# Shaping an antibody against a heavy-metal-associated domain

The target is a heavy-metal-associated domain-containing protein from Verrucomicrobiota, or possibly one domain of it. The site spans two helical stretches and neighboring loops, mixing hydrophobic surface with polar and charged side chains.

Target sequence: METNLQNDGTETRRIGIAGMTCEKCVRRVEKALRGVDGVRDVQVDLNSAVATVRFETARTNIASLHEALLQSGYRPSAEMPV

Starting antibody Fv: VH: QVQLVQSGAEVKKPGSSVKVSCKASGGAFRNLLISWVRQAPGQGLEWMGWISPFLDNTNYAQKFQGRVIITADESSNTAYMELNSLKSEDTAVYYCAKYSFFLDKDYPSIWTAALDIWGQGTMVTVSS VL: DIVLTQTPLSLPVSLGDQASISCRSSQSLLNSYGGNSLHWYLQKPGQSPKLLIYKASNRFSGVPDRFSGSGSGTDFTLKISRVEAEDLGVYFCSQETENFRSTFGAGTKLELK

Here is the predicted structure of the unmutated complex.
Amino acid sequence: METNLQNDGTETRRIGIAGMTCEKCVRRVEKALRGVDGVRDVQVDLNSAVATVRFETARTNIASLHEALLQSGYRPSAEMPV
Amino acid sequence: QVQLVQSGAEVKKPGSSVKVSCKASGGAFRNLLISWVRQAPGQGLEWMGWISPFLDNTNYAQKFQGRVIITADESSNTAYMELNSLKSEDTAVYYCAKYSFFLDKDYPSIWTAALDIWGQGTMVTVSS
Amino acid sequence: DIVLTQTPLSLPVSLGDQASISCRSSQSLLNSYGGNSLHWYLQKPGQSPKLLIYKASNRFSGVPDRFSGSGSGTDFTLKISRVEAEDLGVYFCSQETENFRSTFGAGTKLELK
């Protein structure tokens, strides 16, 4: 289970990203996710094609993060959540 | 509600270029994924490319690679499509349109996208 | 790219008729980033296209219930149960399954006999 509700009102989630093949893609994905109101931290790993995002649950949610990626031309993983 | 308003009709000579504008209102321009689609007279729809304005991320149809340049200006909420080296075959109505995304409420990684808001179109006529 | 083949290319009707339009995809559209990412548009004379059906069978907001979509994988159908004058125009299917690289069918012109 990747949901990690922390004492500061934040949650950490891992999002798989299809089509992320280069460092420029990594920077774009990071910028797209950091642009969502309530995001506190973003780490993007090219090799695993995963973004790890910590966000304030009172201000945003996982669906908003998926939509931000789509609006940027990147595809969240089609895999089902655990 | 997002609205897309395009620049007016243009008449061009072969070998020249055209730059069509698409001004967005009623929403956050940076969050739009904007596609350009053209339609020759009496013909079907042909996708040309898209842009994510916030990231300056673009994707072009192979047919137009090297001839089309899609740009965006966040300060004016306007996307542009420039088509170079015009030929008579490029005579068409040029549309901008934005994607809407339909995410599954239980599984947001399951989604689809469709062009839901279209500009009014810009007629570009290429004639000698 | 994915090729969409529409049939028929022209569909003459009388008002009140049922109409049926086919769209066949060169590749399965199932389970590609949102199930059946096959959409239908109507373009009335002198207007831009308008979205009618998304994801094969879902009516877009404001679309009358006489329009219905069906199909999965490679074969899709749009039906109009009772054609009205406002339904005349050109119908396009489209797909959005790879990096938002849209492709469109050639269109079906629904016109009066």

All structures are computed, and binding changes reflect how a predictive model rates each interface, not a measurement. Numbering runs sequentially along each chain. Antibody residues are marked VH or VL; unmarked residues belong to the target.

At the start, CDR-H2 meets the target's R28, K31, S72 and G73, CDR-H3 covers the area around L70, and CDR-L3 reaches L70, G73 and R75. Each variant is built from and compared with the baseline, the best design so far.

## 1. CDR-H1, CDR-H3 and CDR-L3

What happens with VH L33->M, VH Y107->L and VL F100->H? Predicted affinity falls, and the starting design remains the baseline.

VL F100 originally packs against L70 and G73, while VH L33 only grazes the site and VH Y107 has no consistent contact. A more polar histidine may suit that greasy patch poorly, but the variant cannot be placed reliably, and no single swap can be blamed.

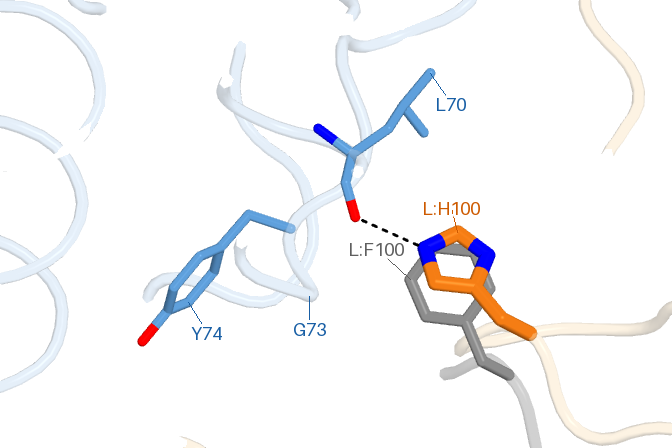
VL F100->H near L70, G73 and Y74, with the old side chain gray, the new one orange and target residues blue. These views use one predicted model apiece and draw its polar contacts as dashes; only those that persist from model to model count as bonds in the text.

## 2. VH position 57

How does VH N57->F fare alone? It is predicted to boost binding, and it enters the baseline.

In CDR-H2, the asparagine hydrogen-bonds to R28 and the backbone of S72. Phenylalanine gives up those bonds and lies against R28 and Y74. VH L33 also settles onto G73, and VL F100 reaches Y74. A flat ring suits both arginine and tyrosine as neighbors, and this packing seems to outweigh the lost bonds.

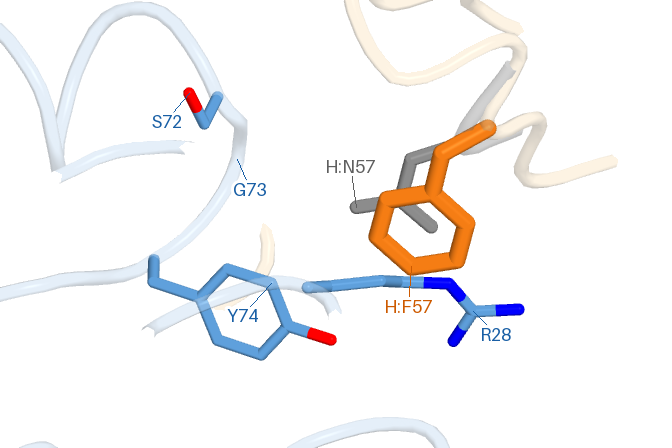
VH N57->F beside the target's R28, S72, G73 and Y74.

## 3. Across the VH loops

What comes of combining VH N31->R, VH L55->S and VH F101->Y? Predicted affinity decreases sharply, so none is kept.

VH R31 gains a salt bridge to E67, and VH Y101 hydrogen-bonds to the backbone of L70. However, the packing of VH L55 against R28, K31 and S72 dwindles to a light touch from serine, and VH F57 loses Y74. The new polar bonds may not repay the disturbance to CDR-H2.

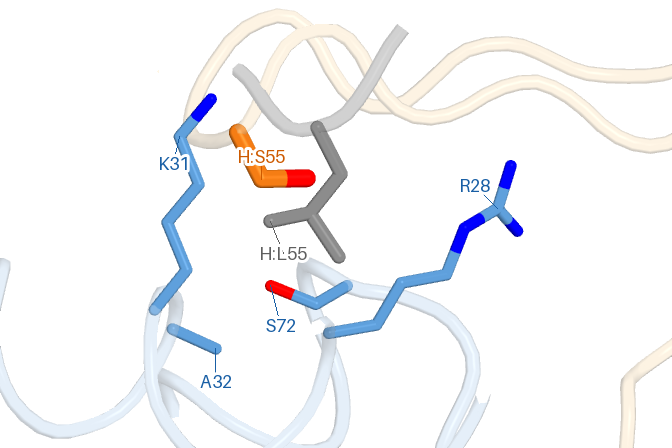
VH L55->S with the target's R28, K31, A32 and S72.

## 4. CDR-H2 and CDR-L1

Where do VH S52->Q, VH F57->L and VL Y33->V lead? Together they are predicted to diminish binding greatly, and the baseline stands.

Beforehand, VH S52 sits against S72, VH F57 against R28 and Y74, and VL Y33 against R75. The variant has no dependable modelled position. Crowding by glutamine and the loss of rings beside the target's arginines are both plausible causes.

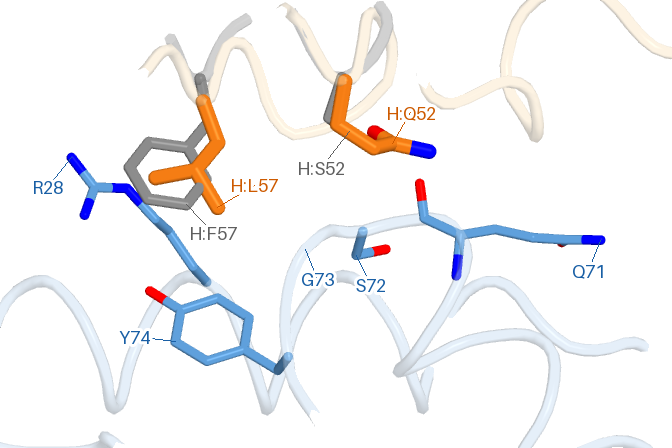
VH F57->L and VH S52->Q, overlaid on the baseline pose near the target's R28, S72 and Y74.

## 5. CDR-H2, CDR-L1 and CDR-L3

What about VH S52->T, VL S32->H and VL F100->W? Predicted affinity falls steeply, and the variant is dropped.

VH T52 still meets S72, and VL position 32 has no stable contact either way. VL W100 retains L70, G73 and R75 but loses Y74, while VH L33 slips off G73. The larger ring may fit awkwardly, though these modest shifts hardly explain so large a fall.

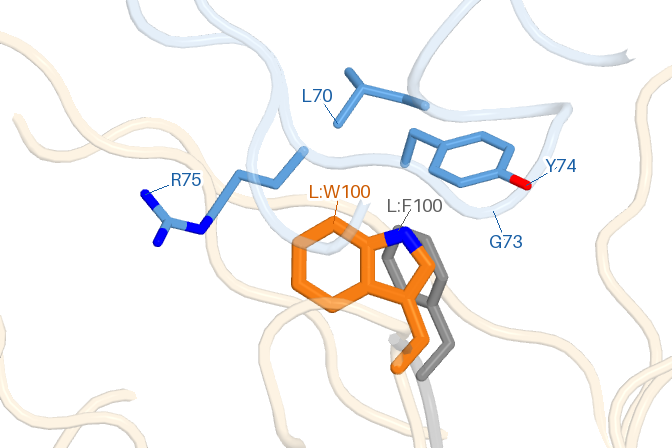
VL F100->W among the target's L70, G73, Y74 and R75.

## 6. CDR-H1, CDR-H2 and CDR-L3

How does the design respond to VH L33->R, VH W50->Q and VL E98->W? There is a large decrease in predicted affinity, leaving the baseline as it is.

VH L33 and VH W50 had rested on G73, while VL E98 packed against R75 and formed a backbone hydrogen bond with it. Glycine lets hydrophobic groups approach the backbone closely, and polar replacements may spoil that fit. This is conjecture, since the variant's placement is uncertain.

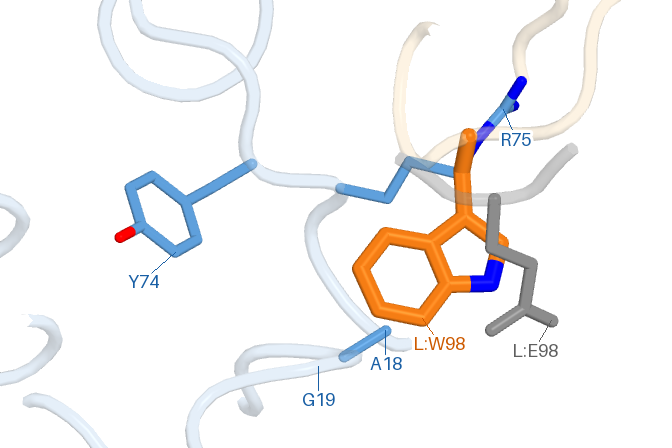
VL E98->W, overlaid on the baseline pose beside the target's A18, G19, Y74 and R75.

## 7. CDR-H1, CDR-H3 and CDR-L3

What follows from VH N31->T, VH W111->F and VL E96->Y? The set is predicted to diminish binding strongly and is discarded.

VH W111 spans L70, R75 and P76, whereas the smaller phenylalanine misses P76. VH T31 trades packing on Q71 for a backbone hydrogen bond, and neither residue at VL position 96 holds a contact. The breadth of tryptophan may matter, but its effect is not isolated.

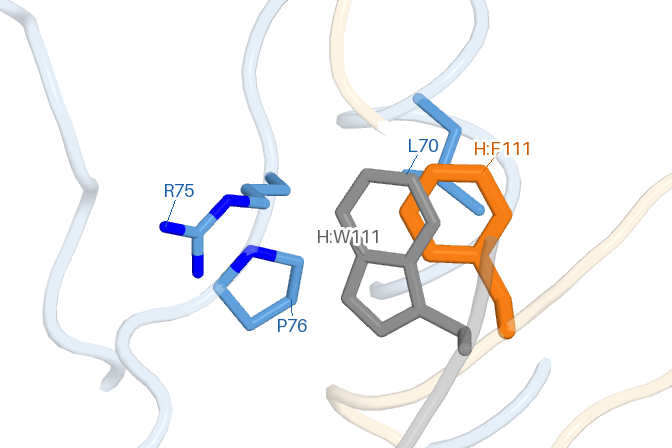
VH W111->F next to the target's L70, R75 and P76.

## 8. VH position 31

What does VH N31->S do by itself? Predicted affinity decreases, so asparagine stays.

This CDR-H1 residue rests against Q71, which the shorter serine only brushes. The lost reach may cost something in this baseline, although that need not make the contact essential.

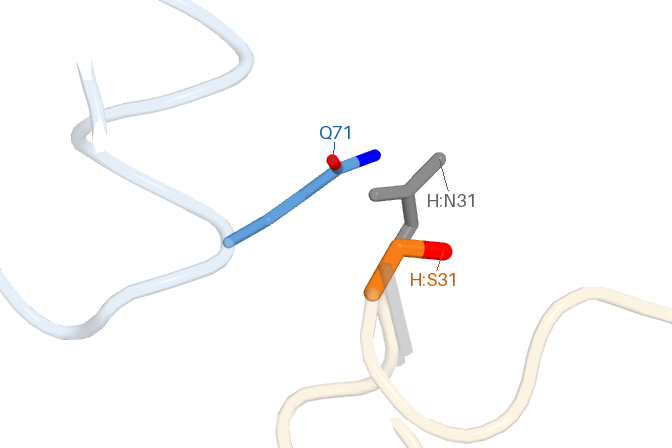
VH N31->S beside the target's Q71.

## 9. VH position 32

And the neighboring swap, VH L32->T? It is predicted to diminish binding and is not retained.

Both leucine and threonine merely graze Q71, but VH W111 loses its contact with P76. Leucine may help support the antibody's loops, so that a smaller, polar residue in CDR-H1 is felt in CDR-H3.

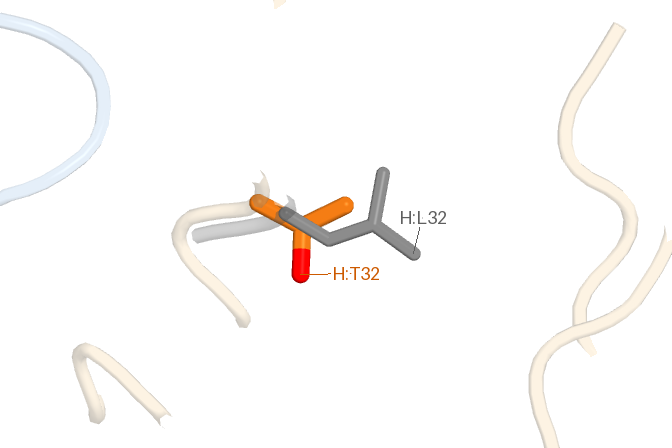
VH L32->T, with no target residue near enough to draw.

## 10. CDR-H2, CDR-H3 and CDR-L3

What happens with VH L55->Q, VH S109->P and VL E98->Y? Predicted affinity rises, and all three join the baseline.

VH Q55 gives up leucine's contact with K31 but keeps R28 and S72, adding hydrogen bonds to S72 and the R28 backbone. VH S52 gains a bond to the Q71 backbone. VH position 109 skims A78 as before, while VL Y98 loses the glutamate's hold on R75. Glutamine, long enough to pack and polar at its tip, is a plausible contributor, but the credit belongs to the set.

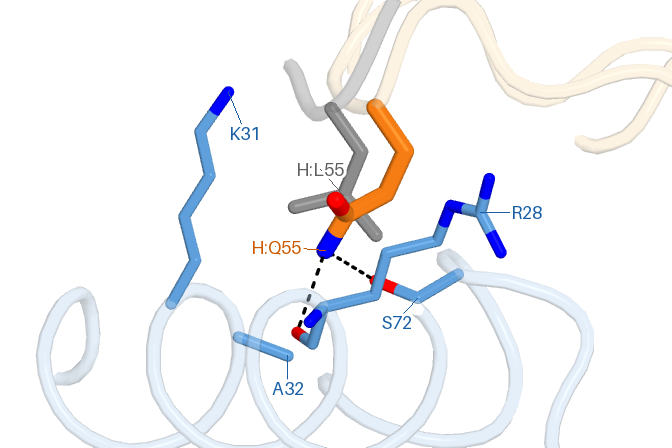
VH L55->Q with the target's R28, K31, A32 and S72.

## 11. CDR-H2, CDR-H3 and CDR-L1

How do VH S52->I, VH F101->Y and VL S37->T fare? Predicted affinity falls far below that of the baseline, which is retained.

In the baseline, VH S52 touches S72 and bonds to the Q71 backbone, VH F101 lies on L70, and VL S37 has no lasting contact. Isoleucine adds bulk, while tyrosine brings a hydroxyl toward a hydrophobic residue. Either could interfere, but no trustworthy pose emerges to show how.

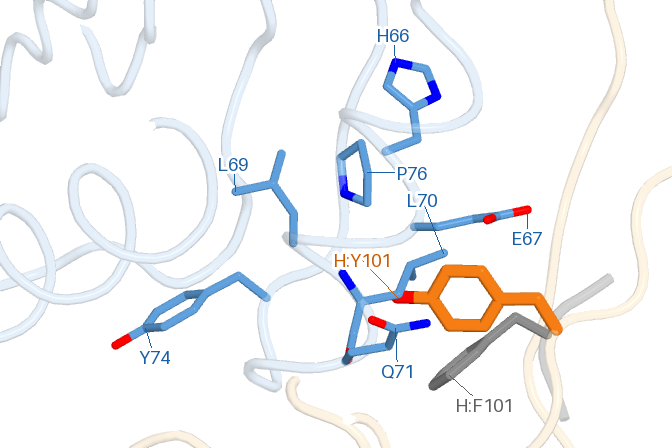
VH F101->Y, overlaid on the baseline pose near the target's H66, E67, L70 and Q71.

## 12. CDR-H1, CDR-H2 and CDR-L3

What is the effect of VH N31->D, VH F57->M and VL F100->A? They are predicted to diminish binding severely, and none goes forward.

The swaps remove the VH ring lying against R28 and Y74 and the VL ring covering L70, G73 and R75. They also put a charge where VH N31 meets Q71. Lost aromatic packing is a reasonable suspect, although the new contacts cannot be assigned with confidence.

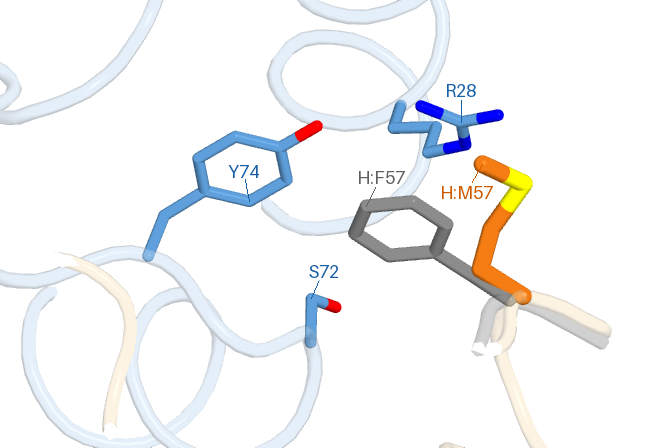
VH F57->M, overlaid on the baseline pose by the target's R28, S72 and Y74.

## 13. VH position 57

What does VH F57->I do alone? Predicted affinity decreases, and phenylalanine remains.

Isoleucine keeps R28 but not Y74, and VH L33 loses G73. A new hydrogen bond from VH Y107 to the backbone of the target's M1 apparently does not compensate. Being hydrophobic seems insufficient here, with the ring's shape and reach also counting.

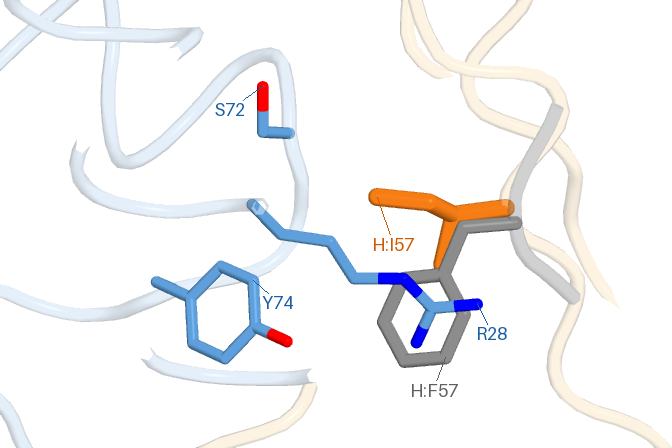
VH F57->I beside the target's R28, S72 and Y74.

## 14. VH position 31

How does VH N31->S behave on the current baseline? Predicted affinity is essentially unchanged, and the swap is not adopted.

As in variant 8, packing against Q71 fades to a glancing touch, yet this time there is no clear penalty. The contacts do not explain the difference, which suggests that a swap's effect depends on the surrounding design.

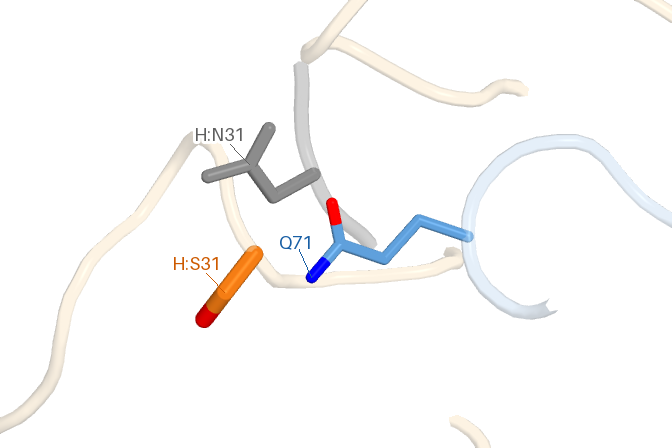
VH N31->S next to the target's Q71.

## 15. CDR-H3 and CDR-L1

Where do VH S100->A, VH L115->F and VL Y33->W lead? Predicted affinity increases, making this variant the baseline.

VL Y33 had a backbone hydrogen bond with R75, and tryptophan packs against that arginine instead. A broad, electron-rich ring is a natural partner for a positive side chain. Neither VH position engages the target consistently, before or after, but both could influence the shape of CDR-H3, so the gain cannot be assigned to one swap.

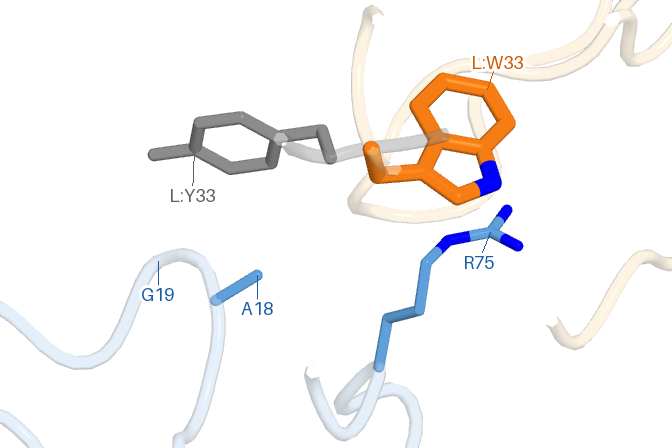
VL Y33->W near the target's A18, G19 and R75.

## 16. VH position 52

What comes of VH S52->A? Predicted affinity holds roughly steady, and the baseline keeps serine.

Alanine loses the hydrogen bond to the Q71 backbone but still nestles against S72. Small size may therefore matter more than the hydroxyl, which fits the poor showing of variants containing glutamine, threonine or isoleucine here.

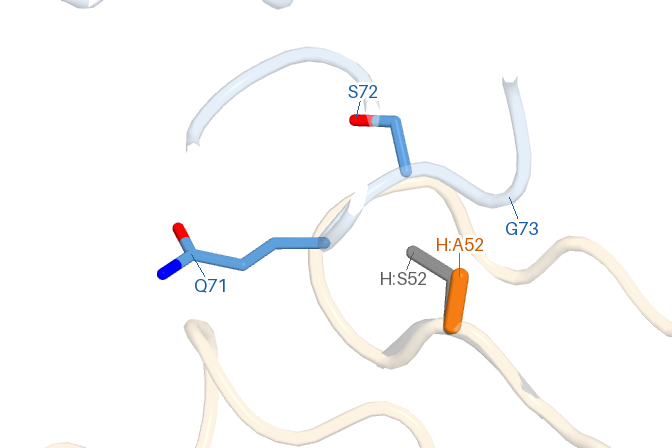
VH S52->A beside the target's Q71, S72 and G73.

## The resulting design

Variant 15 is the best overall, with a confidently modelled interface and predicted binding far above the start. It carries VH L55->Q, VH N57->F, VH S100->A, VH S109->P, VH L115->F, VL Y33->W and VL E98->Y.

Final sequence: VH: QVQLVQSGAEVKKPGSSVKVSCKASGGAFRNLLISWVRQAPGQGLEWMGWISPFQDFTNYAQKFQGRVIITADESSNTAYMELNSLKSEDTAVYYCAKYAFFLDKDYPPIWTAAFDIWGQGTMVTVSS VL: DIVLTQTPLSLPVSLGDQASISCRSSQSLLNSWGGNSLHWYLQKPGQSPKLLIYKASNRFSGVPDRFSGSGSGTDFTLKISRVEAEDLGVYFCSQETYNFRSTFGAGTKLELK

In this complex, VL E96 forms a salt bridge with R75, and VL Y98 now rests on A18 and G19. VH W111 hydrogen-bonds to H66 and spreads across H66, E67, L70 and P76.

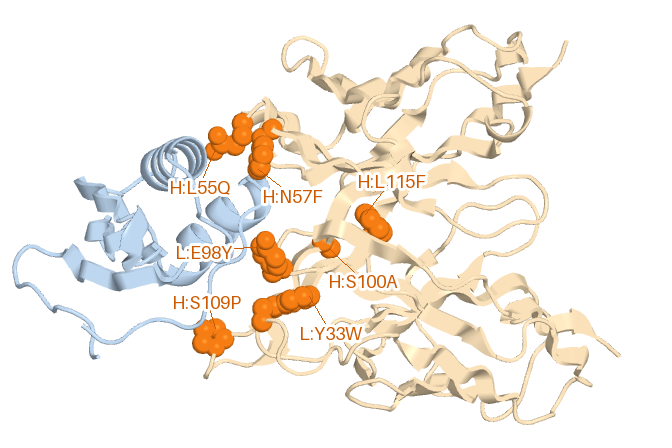
The whole final complex, with the target pale blue, the antibody pale orange and side chains that differ from the start as orange spheres.

## What this target wants

The predictions favor aromatic packing supported by polar bonds. The clearest preference is for phenylalanine at VH 57, against R28 and Y74, where it outperforms asparagine and isoleucine in single swaps. Leucine is also favored over threonine at VH 32, perhaps as loop support.

Grouped swaps give more tentative guidance. They favor VH F101, VH W111 and VL F100 around L70, hydrophobic VH L33 and VH W50 over G73, and tryptophan at VL 33 beside R75. VH 55 appears to suit a long side chain that both packs and hydrogen-bonds, and VH 52 a small one.

The predictions argue against enlarging VH 52, shortening VH 55, putting polar residues over G73 or stripping away the central rings. They also caution against valuing a new hydrogen bond or salt bridge above the packing lost along the way.